Side-chain swaps in an antibody Fv modelled against cystatin-B

The site on cystatin-B posed a mixed chemical problem. Acidic and basic side chains lay near nonpolar ones and glycine-containing loops, and a binder covering such a surface must make up for the water it strips from polar groups. All structures and binding outcomes described here were computed, and none was measured experimentally.

Target sequence: MAKVLSGGFTETMPATPEIRKICNEVKSQAEQKTNKKYVEFLALKYRSQVVAGTNYLIKVHAGGTSYLHLLVWRKLPFEGGNAVLTRVQEHHHKDDPLLPF

Starting Fv: VH: EVQLVQSGAEVKKPGASVKVSCKASGYNFKVFAIHWVRQAPGQGLEWIGGIIPLFDKTFYRRKFQGRVTMTADTSTSTVYMELSSLRSEDTAVYYCARASARSHSGFAYWGQGTLVTVSS VL: DVQVTQSPSSLSASVGDRVTITCRSSQSVQDYYGTYYLSWYLHKPGKAPQLLIYEASNRESGVPDRFSGSGSGTDFTLTISSLQPEDFATYYCQQMGYGTVTFGQGTKVEIK

Predicted structure:
């Protein structure tokens, strides 16, 4: 059971298969926002927050030394549970902490 | 502690309306949906609809579309369910409910229930 | 609309019995990511329903481990491994998804 930390987000946890599916669902949205194409787009770690659905902060390895932090909102189950990419931070380093933005 | 406290029992005549309140406490009211579920005598549980206060977004079961209105007052952390054109078959205990943050889908928190009696 | 049907509608049992209740939906209740939003509740007259199982197989906090849920696709089962006096109640399954919530018709578990 993940603990809730500052900002109402959980502690940082390793990406799960579910988080990787969410990450894949929002890949094209990320490409549109950053105006880049990603050959690699692999979720490594995440944090979550309850917000009429769930916000996820996701660290993504986008090839080489390129790391992104994504803010993704997953809708409530009775709304279908699909994911929407809200914000992207480019130019992170591998070990940068996942901070709310 | 999450609590949902409902308004008291109501007795109504056919054709009238009833408005039941559900006051929430112990959590961030705006970010959780509140659902309404009823049980008529001798019957099972029946979902009526729900509201997401953050977006002022409502969902109604088709059976109730046109007769039900749900609203939220964020200043008092209260959800209201109004059912109009009452019939005797609307006699039931009405519950408000909220999913836990953990489950997202199971209703872990329930109000105490409000008996609405529709009789002539 | 997704329909949810429980079986049996009622049953009689004794303390200590193993009780099995099934829930069948007319369509898969699985979301886009493979999660089943199927829940089980216990309901006694005069009280609010109590959540037992969420996401088909997860026990809610504080629920005794004699309660378990299983299933996939359209078929789901609630099992009570050793019935206790407080377990005589009506049980409901509930499906959630795509803007709707549907309860099964209920299974009344009565003392034999």
């Amino acid at each position: 059971m993940a603990k809730v930390l500052s900002g109402g987000f959980t502690e940082t946890m390793p990406a799960t298969p579910e988080i990787r599916k969410i990450c894949n669902e929002v890949k094209s949205q990320a490409e549109q926002k950053t105006n880049k194409k990603y050959v690699e787009f692999l979720a490594l770690k995440y944090r979550s927050q309850v917000v009429a659905g769930t916000n996820y902060l996701i660290k993504v390895h986008a090839g080489g030394t390129s790391y992104l932090h994504l803010l993704v909102w997953r809708k409530l189950p009775f709304e279908g549970g699909n994911a929407v990419l809200t914000r992207v931070q480019e130019h992170h380093h591998k070990d940068d902490p996942l901070l709310p933005f | 502690e999450v609590q949902l406290v409902q308004s008291g029992a109501e007795v109504k005549k056919p054709g009238a309306s009833v408005k039941v309140s559900c006051k929430a406490s112990g959590y961030n009211f705006k970010v959780f949906a509140i659902h309404w579920v009823r049980q008529a005598p001798g019957q099972g549980l029946e979902w009526i609809g729900g509201i997401i206060p953050l977006f002022d977004k409502t969902f109604y079961r088709r059976k109730f579309q046109g007769r039900v209105t749900m609203t939220a007052d964020t200043s008092t952390s209260t959800v209201y369910m109004e059912l109009s054109s009452l019939r005797s078959e609307d006699t039931a205990v009405y519950y408000c409910a909220r999913a836990s943050a953990r489950s997202h889908s199971g209703f872990a928190y329930w109000g105490q229930g409000t008996l609405v009696t529709v009789s002539s | 609309d997704v329909q949810v049907t429980q079986s049996p509608s009622s049953l009689s049992a004794s303390v200590g019995d193993r009780v099995t209740i099934t829930c069948r939906s007319s369509q898969s209740v699985q979301d886009y990511y493979g999660t089943y939003y199927l829940s089980w509740y216990l309901h006694k007259p005069g009280k609010a329903p109590q959540l037992l199982i969420y996401e088909a197989s997860n026990r809610e906090s504080g629920v005794p481990d004699r309660f378990s849920g299983s299933g996939s696709g359209t078929d789901f089962t609630l099992t009570i491994s050793s019935l206790q006096p407080e377990d005589f109640a009506t049980y409901y399954c509930q499906q959630m998804g795509y803007g709707t919530v549907t309860f099964g018709q209920g299974t009344k578990v009565e003392i034999k």

HC and LC mark the antibody's heavy and light chains, each numbered sequentially, and residues without a chain label belong to the target. Each mutant was made from, and compared with, the best design so far, called the reference.

The first mutant carried tyrosine in place of HC Phe55 and lysines in place of HC His104 and LC Tyr98, and it scored above the starting design, becoming the reference. Whereas the starting Fv could not be placed reliably, HC Tyr55 now rested against Ala52 and Trp73, HC Lys104 hydrogen-bonded to Thr54 and touched Pro77, and LC Lys98 formed a main-chain hydrogen bond with Phe78. No single swap could be credited.

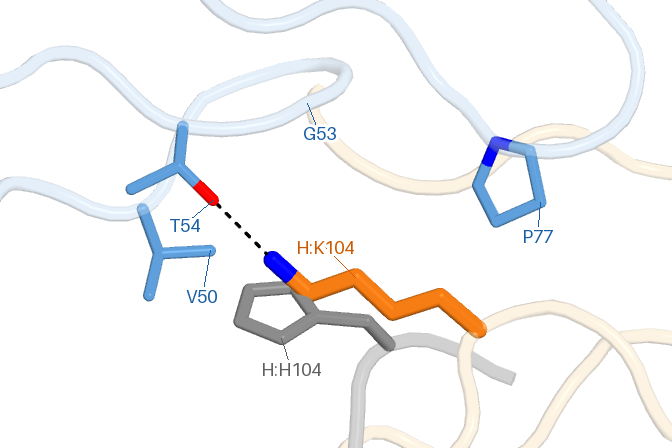
Lysine (orange) in place of HC His104 (gray), with target residues Val50, Gly53, Thr54 and Pro77 in blue. In every panel, a dashed line is a polar contact in that particular model; a bond that most other predictions lack is treated as absent in the text.

With arginine in place of LC Tyr32 and methionine in place of LC Gly99, the modelled interaction got stronger, and both swaps were kept. The tyrosine had simply leaned on Glu25 in the target's helix, but arginine formed a salt bridge with it, hydrogen-bonded to the Gly80 backbone and lay against Asn82. LC Met99 only grazed Phe78, losing the glycine's backbone hydrogen bond. Elsewhere, HC Val31 gained a main-chain bond with Ala52, while HC Lys104 lost its bond to Thr54 and came near the like-charged Arg74.

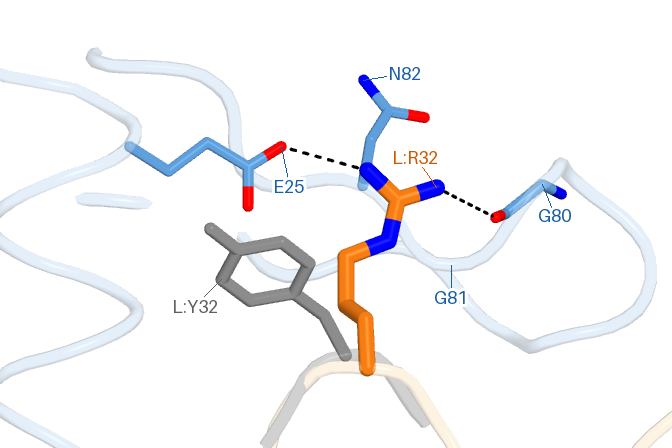
Arginine in place of LC Tyr32 beside Glu25, Gly80 and Asn82, with the old binder overlaid on the new pose.

Valines in place of HC Arg102 and LC Tyr33 were predicted to destabilize the complex greatly, leaving no reliable binding mode. The arginine had touched Met1. The tyrosine had nestled among Lys21, Ile22, Glu25 and Arg74, hydrogen-bonding to Glu25 and the Ala83 backbone, a role for which valine probably lacked both the reach and the polarity.

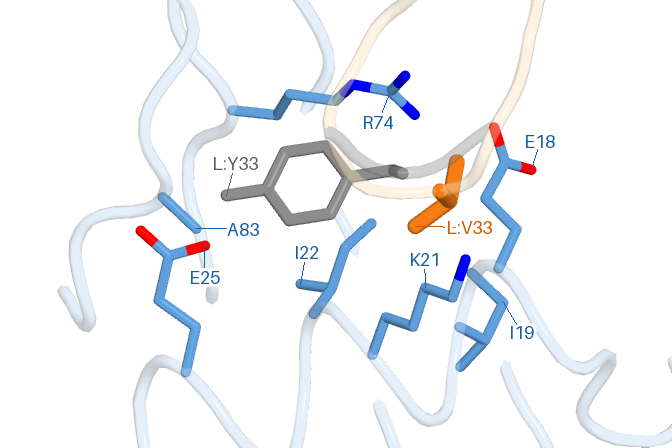
Valine in place of LC Tyr33, overlaid on the reference pose near Lys21, Ile22, Glu25, Arg74 and Ala83.

Methionine in place of HC His35, with leucine in place of HC Arg102, scored far below the reference. The original side chains had contacted Phe78 and Met1, respectively. Because the mutant could not be positioned with confidence, its contacts offered no explanation.

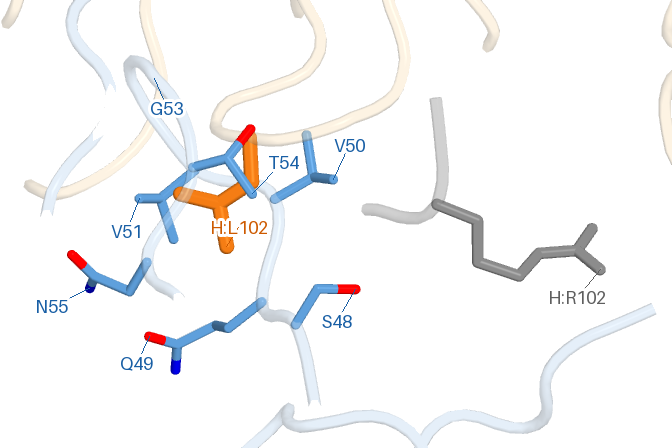
Leucine in place of HC Arg102, overlaid on the reference pose with Gln49, Val50 and Val51.

Phenylalanine in place of HC Tyr55 and glycine in place of LC Arg59 left the modelled interaction essentially unchanged, and the reference was retained. Either ring lay against Trp73, suggesting that the hydroxyl added little at this stage. LC Arg59 had only brushed Met1, so there was little contact for glycine to lose.

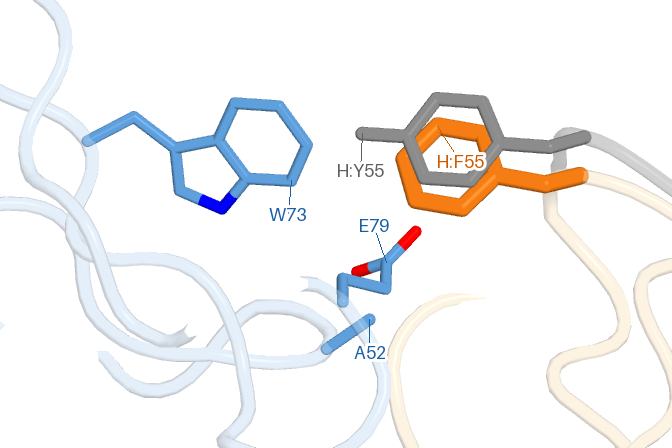
Phenylalanine in place of HC Tyr55, with Ala52, Trp73 and Glu79.

On its own, tyrosine in place of LC Arg32 was computed to be unfavorable. The ring still met Glu25, but the salt bridge, the Gly80 hydrogen bond and the Asn82 contact disappeared, as did the bond between HC Val31 and Ala52. This reversal isolated the value of the arginine, whose long, cationic side chain presumably suited an acid with backbone acceptors nearby.

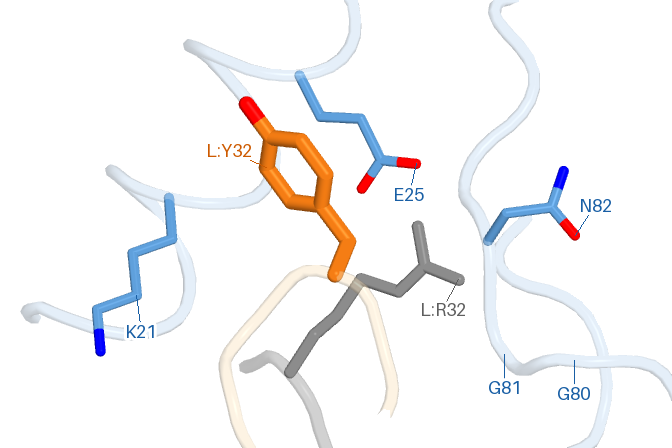
Tyrosine in place of LC Arg32, with Lys21, Glu25, Gly80 and Asn82.

Tyrosines in place of both HC Lys104 and LC Arg32 weakened the modelled interaction. HC Tyr104 removed the positive charge beside Arg74, hydrogen-bonded to the Gly53 backbone and lay against Gly53, Leu76 and Pro77. These gains apparently did not offset losing the arginine's contacts, along with hydrogen bonds from LC Tyr33 to Ala83 and LC Thr35 to Glu18.

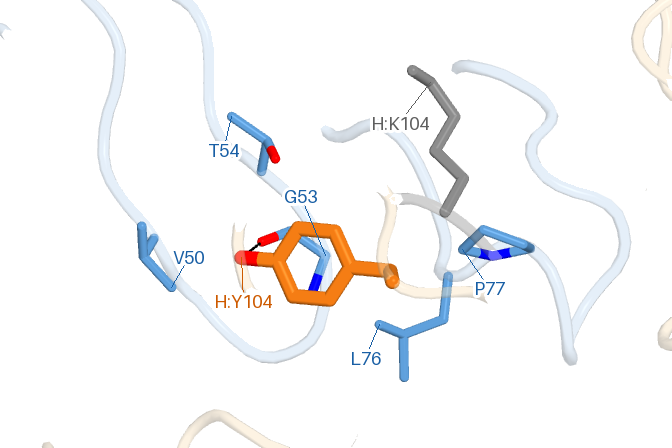
Tyrosine in place of HC Lys104 near Gly53, Leu76 and Pro77, with the old binder overlaid on the new pose.

Isoleucine in place of LC Asp31, leucine in place of LC Tyr37 and proline in place of LC Thr100 were together computed to be highly unfavorable, and the Fv's position became uncertain. The aspartate had formed a salt bridge with Arg74, the tyrosine had rested on Pro77, and the threonine had lightly touched Phe78. Losing the charge pair was a plausible cause, although removing the ring or constraining the third light-chain loop with proline could also have contributed.

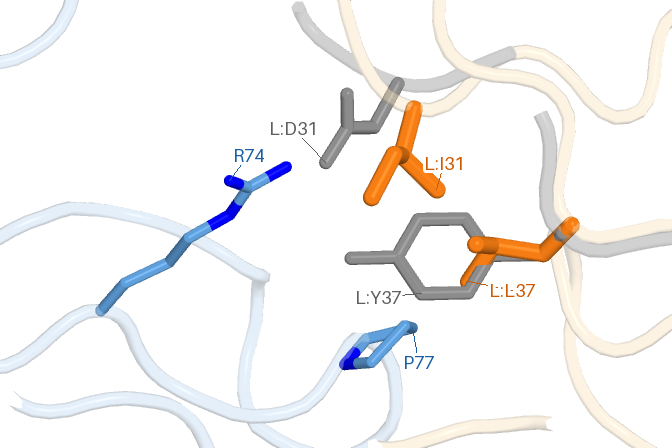
Leucine in place of LC Tyr37 and isoleucine in place of LC Asp31, overlaid on the reference pose with Arg74 and Pro77.

With threonine in place of HC Ala99 and histidine in place of HC Arg102, the modelled interaction got weaker, and no dependable arrangement of the complex emerged. The alanine had made no persistent contact with the target, and the arginine had lain against Met1. The contacts did not explain the decline, although a branched residue at the base of the third heavy-chain loop might have altered its shape.

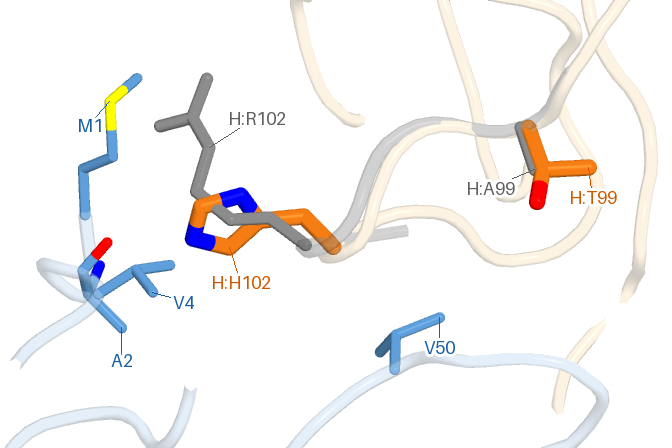
Histidine in place of HC Arg102 and threonine in place of HC Ala99, overlaid on the reference pose with Met1, Ala2, Val4 and Val50.

Tyrosine in place of HC Arg102, paired with aspartate in place of LC Tyr33, was predicted to destabilize the complex severely. The mutant had no well-defined position on the target. Aspartate was probably too short to reproduce the ring's packing against the helix, and it would have brought a negative charge toward Glu25. Both replacements of LC Tyr33 had now fared badly, though each came with a swap at HC 102, beside Met1.

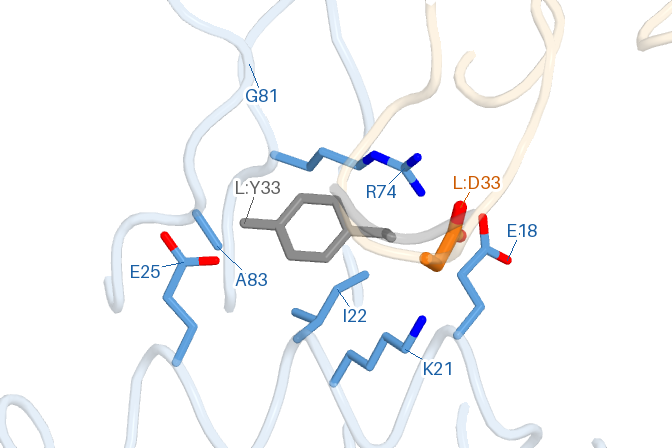
Aspartate in place of LC Tyr33, overlaid on the reference pose near Lys21, Ile22, Glu25, Arg74 and Ala83.

A mutant with glycine in place of HC Val31, glutamine in place of HC Lys104 and tyrosine in place of LC Arg32 scored below the reference. Glycine kept the main-chain bond to Ala52 but gave up the contact with Val51. Glutamine hydrogen-bonded to Thr54 and the Gly53 backbone and reached Leu76 and Pro77. With the Glu25 salt bridge again missing, and LC Thr35 no longer bonded to Glu18 or Arg74, any benefit from glutamine may have been masked.

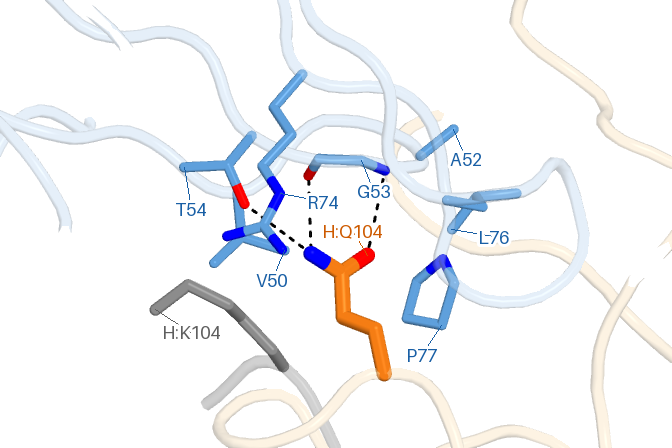
Glutamine in place of HC Lys104, with Gly53, Thr54, Arg74, Leu76 and Pro77.

Proline in place of HC Lys104, as a single swap, was predicted to stabilize the complex greatly, and this mutant became the reference. Lysine had pressed against Arg74, holding two positive charges close together, whereas proline sat against Val50 and Gly53. HC Tyr55 also gained a hydrogen bond to Glu79 and LC Met96 reached Pro77, while HC His35 lost contact with Phe78. Relief of the repulsion and compact nonpolar packing probably both helped, and proline may also have stiffened the loop.

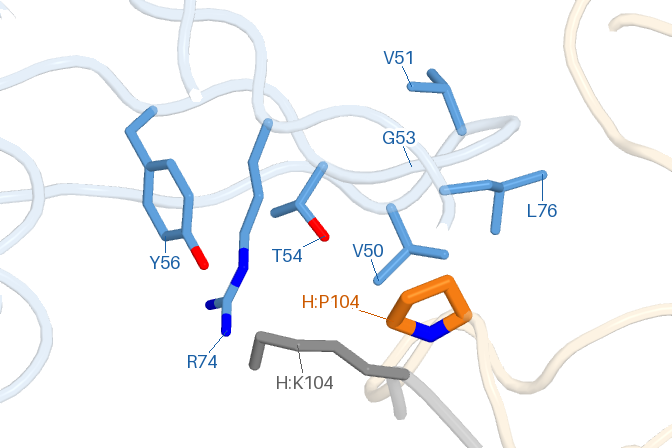
Proline in place of HC Lys104, with Val50, Gly53, Arg74 and Leu76.

Methionine in place of HC Phe59 and serine in place of LC Arg32 made the modelled interaction much weaker. Methionine kept the ring's contact with Phe78 but not that with Glu79. Serine merely skimmed Lys21, giving up both the Glu25 salt bridge and the Asn82 contact. HC Trp47 and LC Val101 also came away from Phe78, and a new salt bridge between HC Lys57 and Glu79 was apparently too little to compensate.

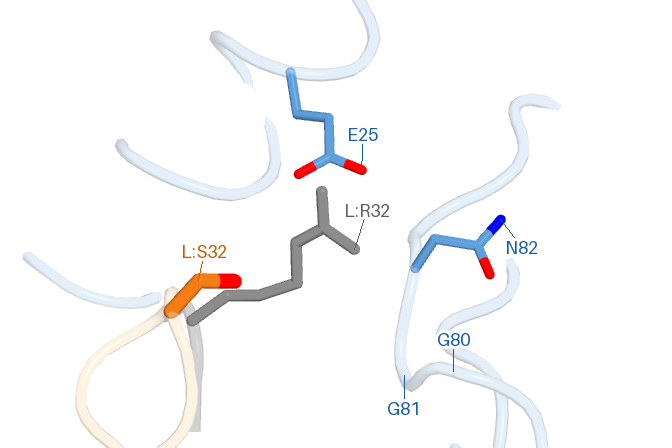
Serine in place of LC Arg32, with Glu25, Gly80, Gly81 and Asn82.

Leucine in place of HC Ala33, with histidine in place of HC Arg102, was computed to be favorable, and both swaps were carried forward. Alanine had scarcely reached Ala52, but leucine extended to Leu76 and Phe78, and HC Pro104 now met Leu76 as well. Histidine stayed against Met1 without the hydrogen bond that arginine had by then made to the Ala2 backbone, and the bond from HC Tyr55 to Glu79 was also lost. The added nonpolar packing was the likelier source of the gain, although neither swap was tested alone.

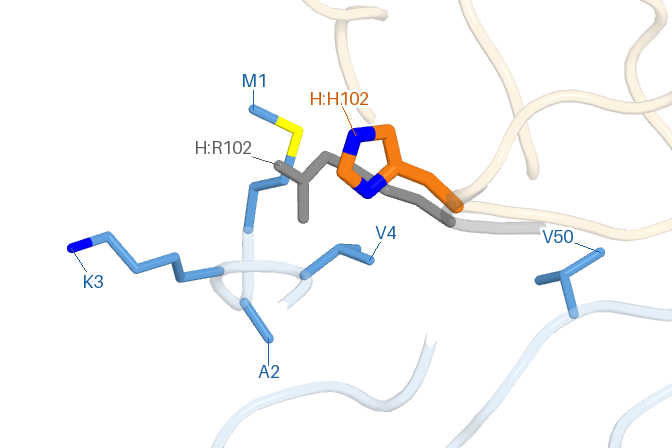
Histidine in place of HC Arg102, with Met1, Ala2, Val4 and Val50.

The combination of leucine in place of HC Phe59, aspartate in place of HC Ser103 and valine in place of LC Met96 scored far below the reference. Leucine held on to Phe78 but lost Glu79. Aspartate, like serine, only grazed Val50, and valine, like methionine, contacted Pro77 and Phe78. Such modest changes did not explain so large a drop, though looser packing or the cost of a charge near nonpolar surface may have contributed.

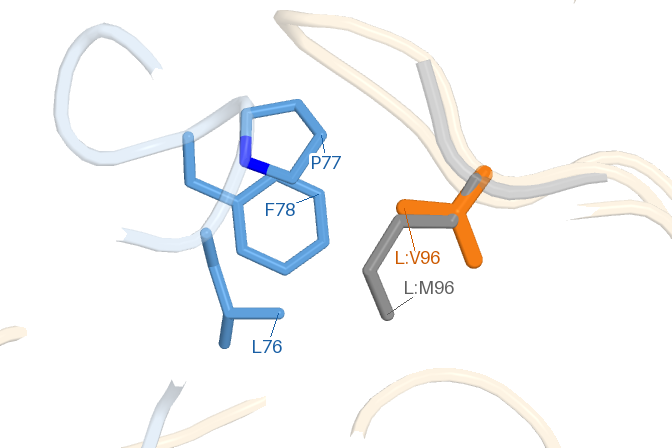
Valine in place of LC Met96, with Leu76, Pro77 and Phe78.

The best design overall was therefore the mutant that introduced HC Leu33 and HC His102, which also carried HC Tyr55, HC Pro104, LC Arg32, LC Lys98 and LC Met99. It scored far above the starting Fv, and its interface was predicted with confidence.

Final Fv: VH: EVQLVQSGAEVKKPGASVKVSCKASGYNFKVFLIHWVRQAPGQGLEWIGGIIPLYDKTFYRRKFQGRVTMTADTSTSTVYMELSSLRSEDTAVYYCARASAHSPSGFAYWGQGTLVTVSS VL: DVQVTQSPSSLSASVGDRVTITCRSSQSVQDRYGTYYLSWYLHKPGKAPQLLIYEASNRESGVPDRFSGSGSGTDFTLTISSLQPEDFATYYCQQMGKMTVTFGQGTKVEIK

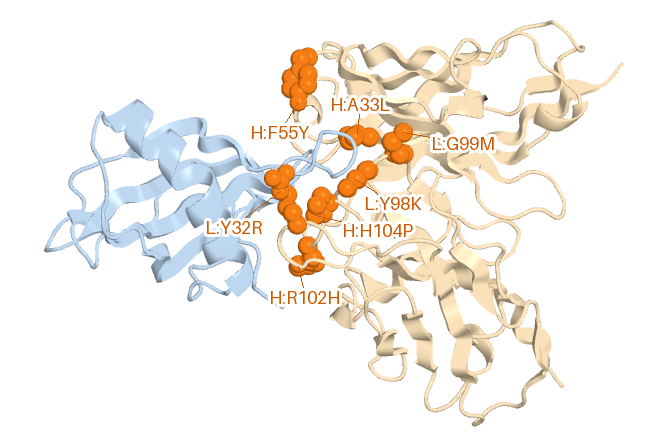
The whole final complex, with the target in pale blue, the binder in pale orange and the side chains that differ from the start as orange spheres.

Taken together, the predictions favored a binder with one polar patch and one largely nonpolar patch. In the first light-chain loop, they favored a long cation, LC Arg32, opposite Glu25, a preference supported by a single swap. The best design also kept an acid, LC Asp31, opposite Arg74, a hydrogen-bonding ring, LC Tyr33, against the helix, and hydrogen bonds from LC Thr35 to Glu18 and Arg74 and from LC Tyr37 to Arg74.

Along Val50 to Gly53 and Leu76 to Phe78, the predictions favored nonpolar side chains, most clearly a compact proline at HC 104. HC Val31, HC Phe32 and HC Ile52 covered the first stretch, while HC Leu33, HC Phe59, LC Met96 and LC Val101 surrounded Phe78, and HC Lys57 paired with Glu79 beside them. The predictions argued against lysine at HC 104, next to Arg74, and against giving up the Glu25 salt bridge. On the less direct evidence of combined swaps, they also argued against removing the acid at LC 31 or trading the rings at LC 33, LC 37 and HC 59 for smaller side chains.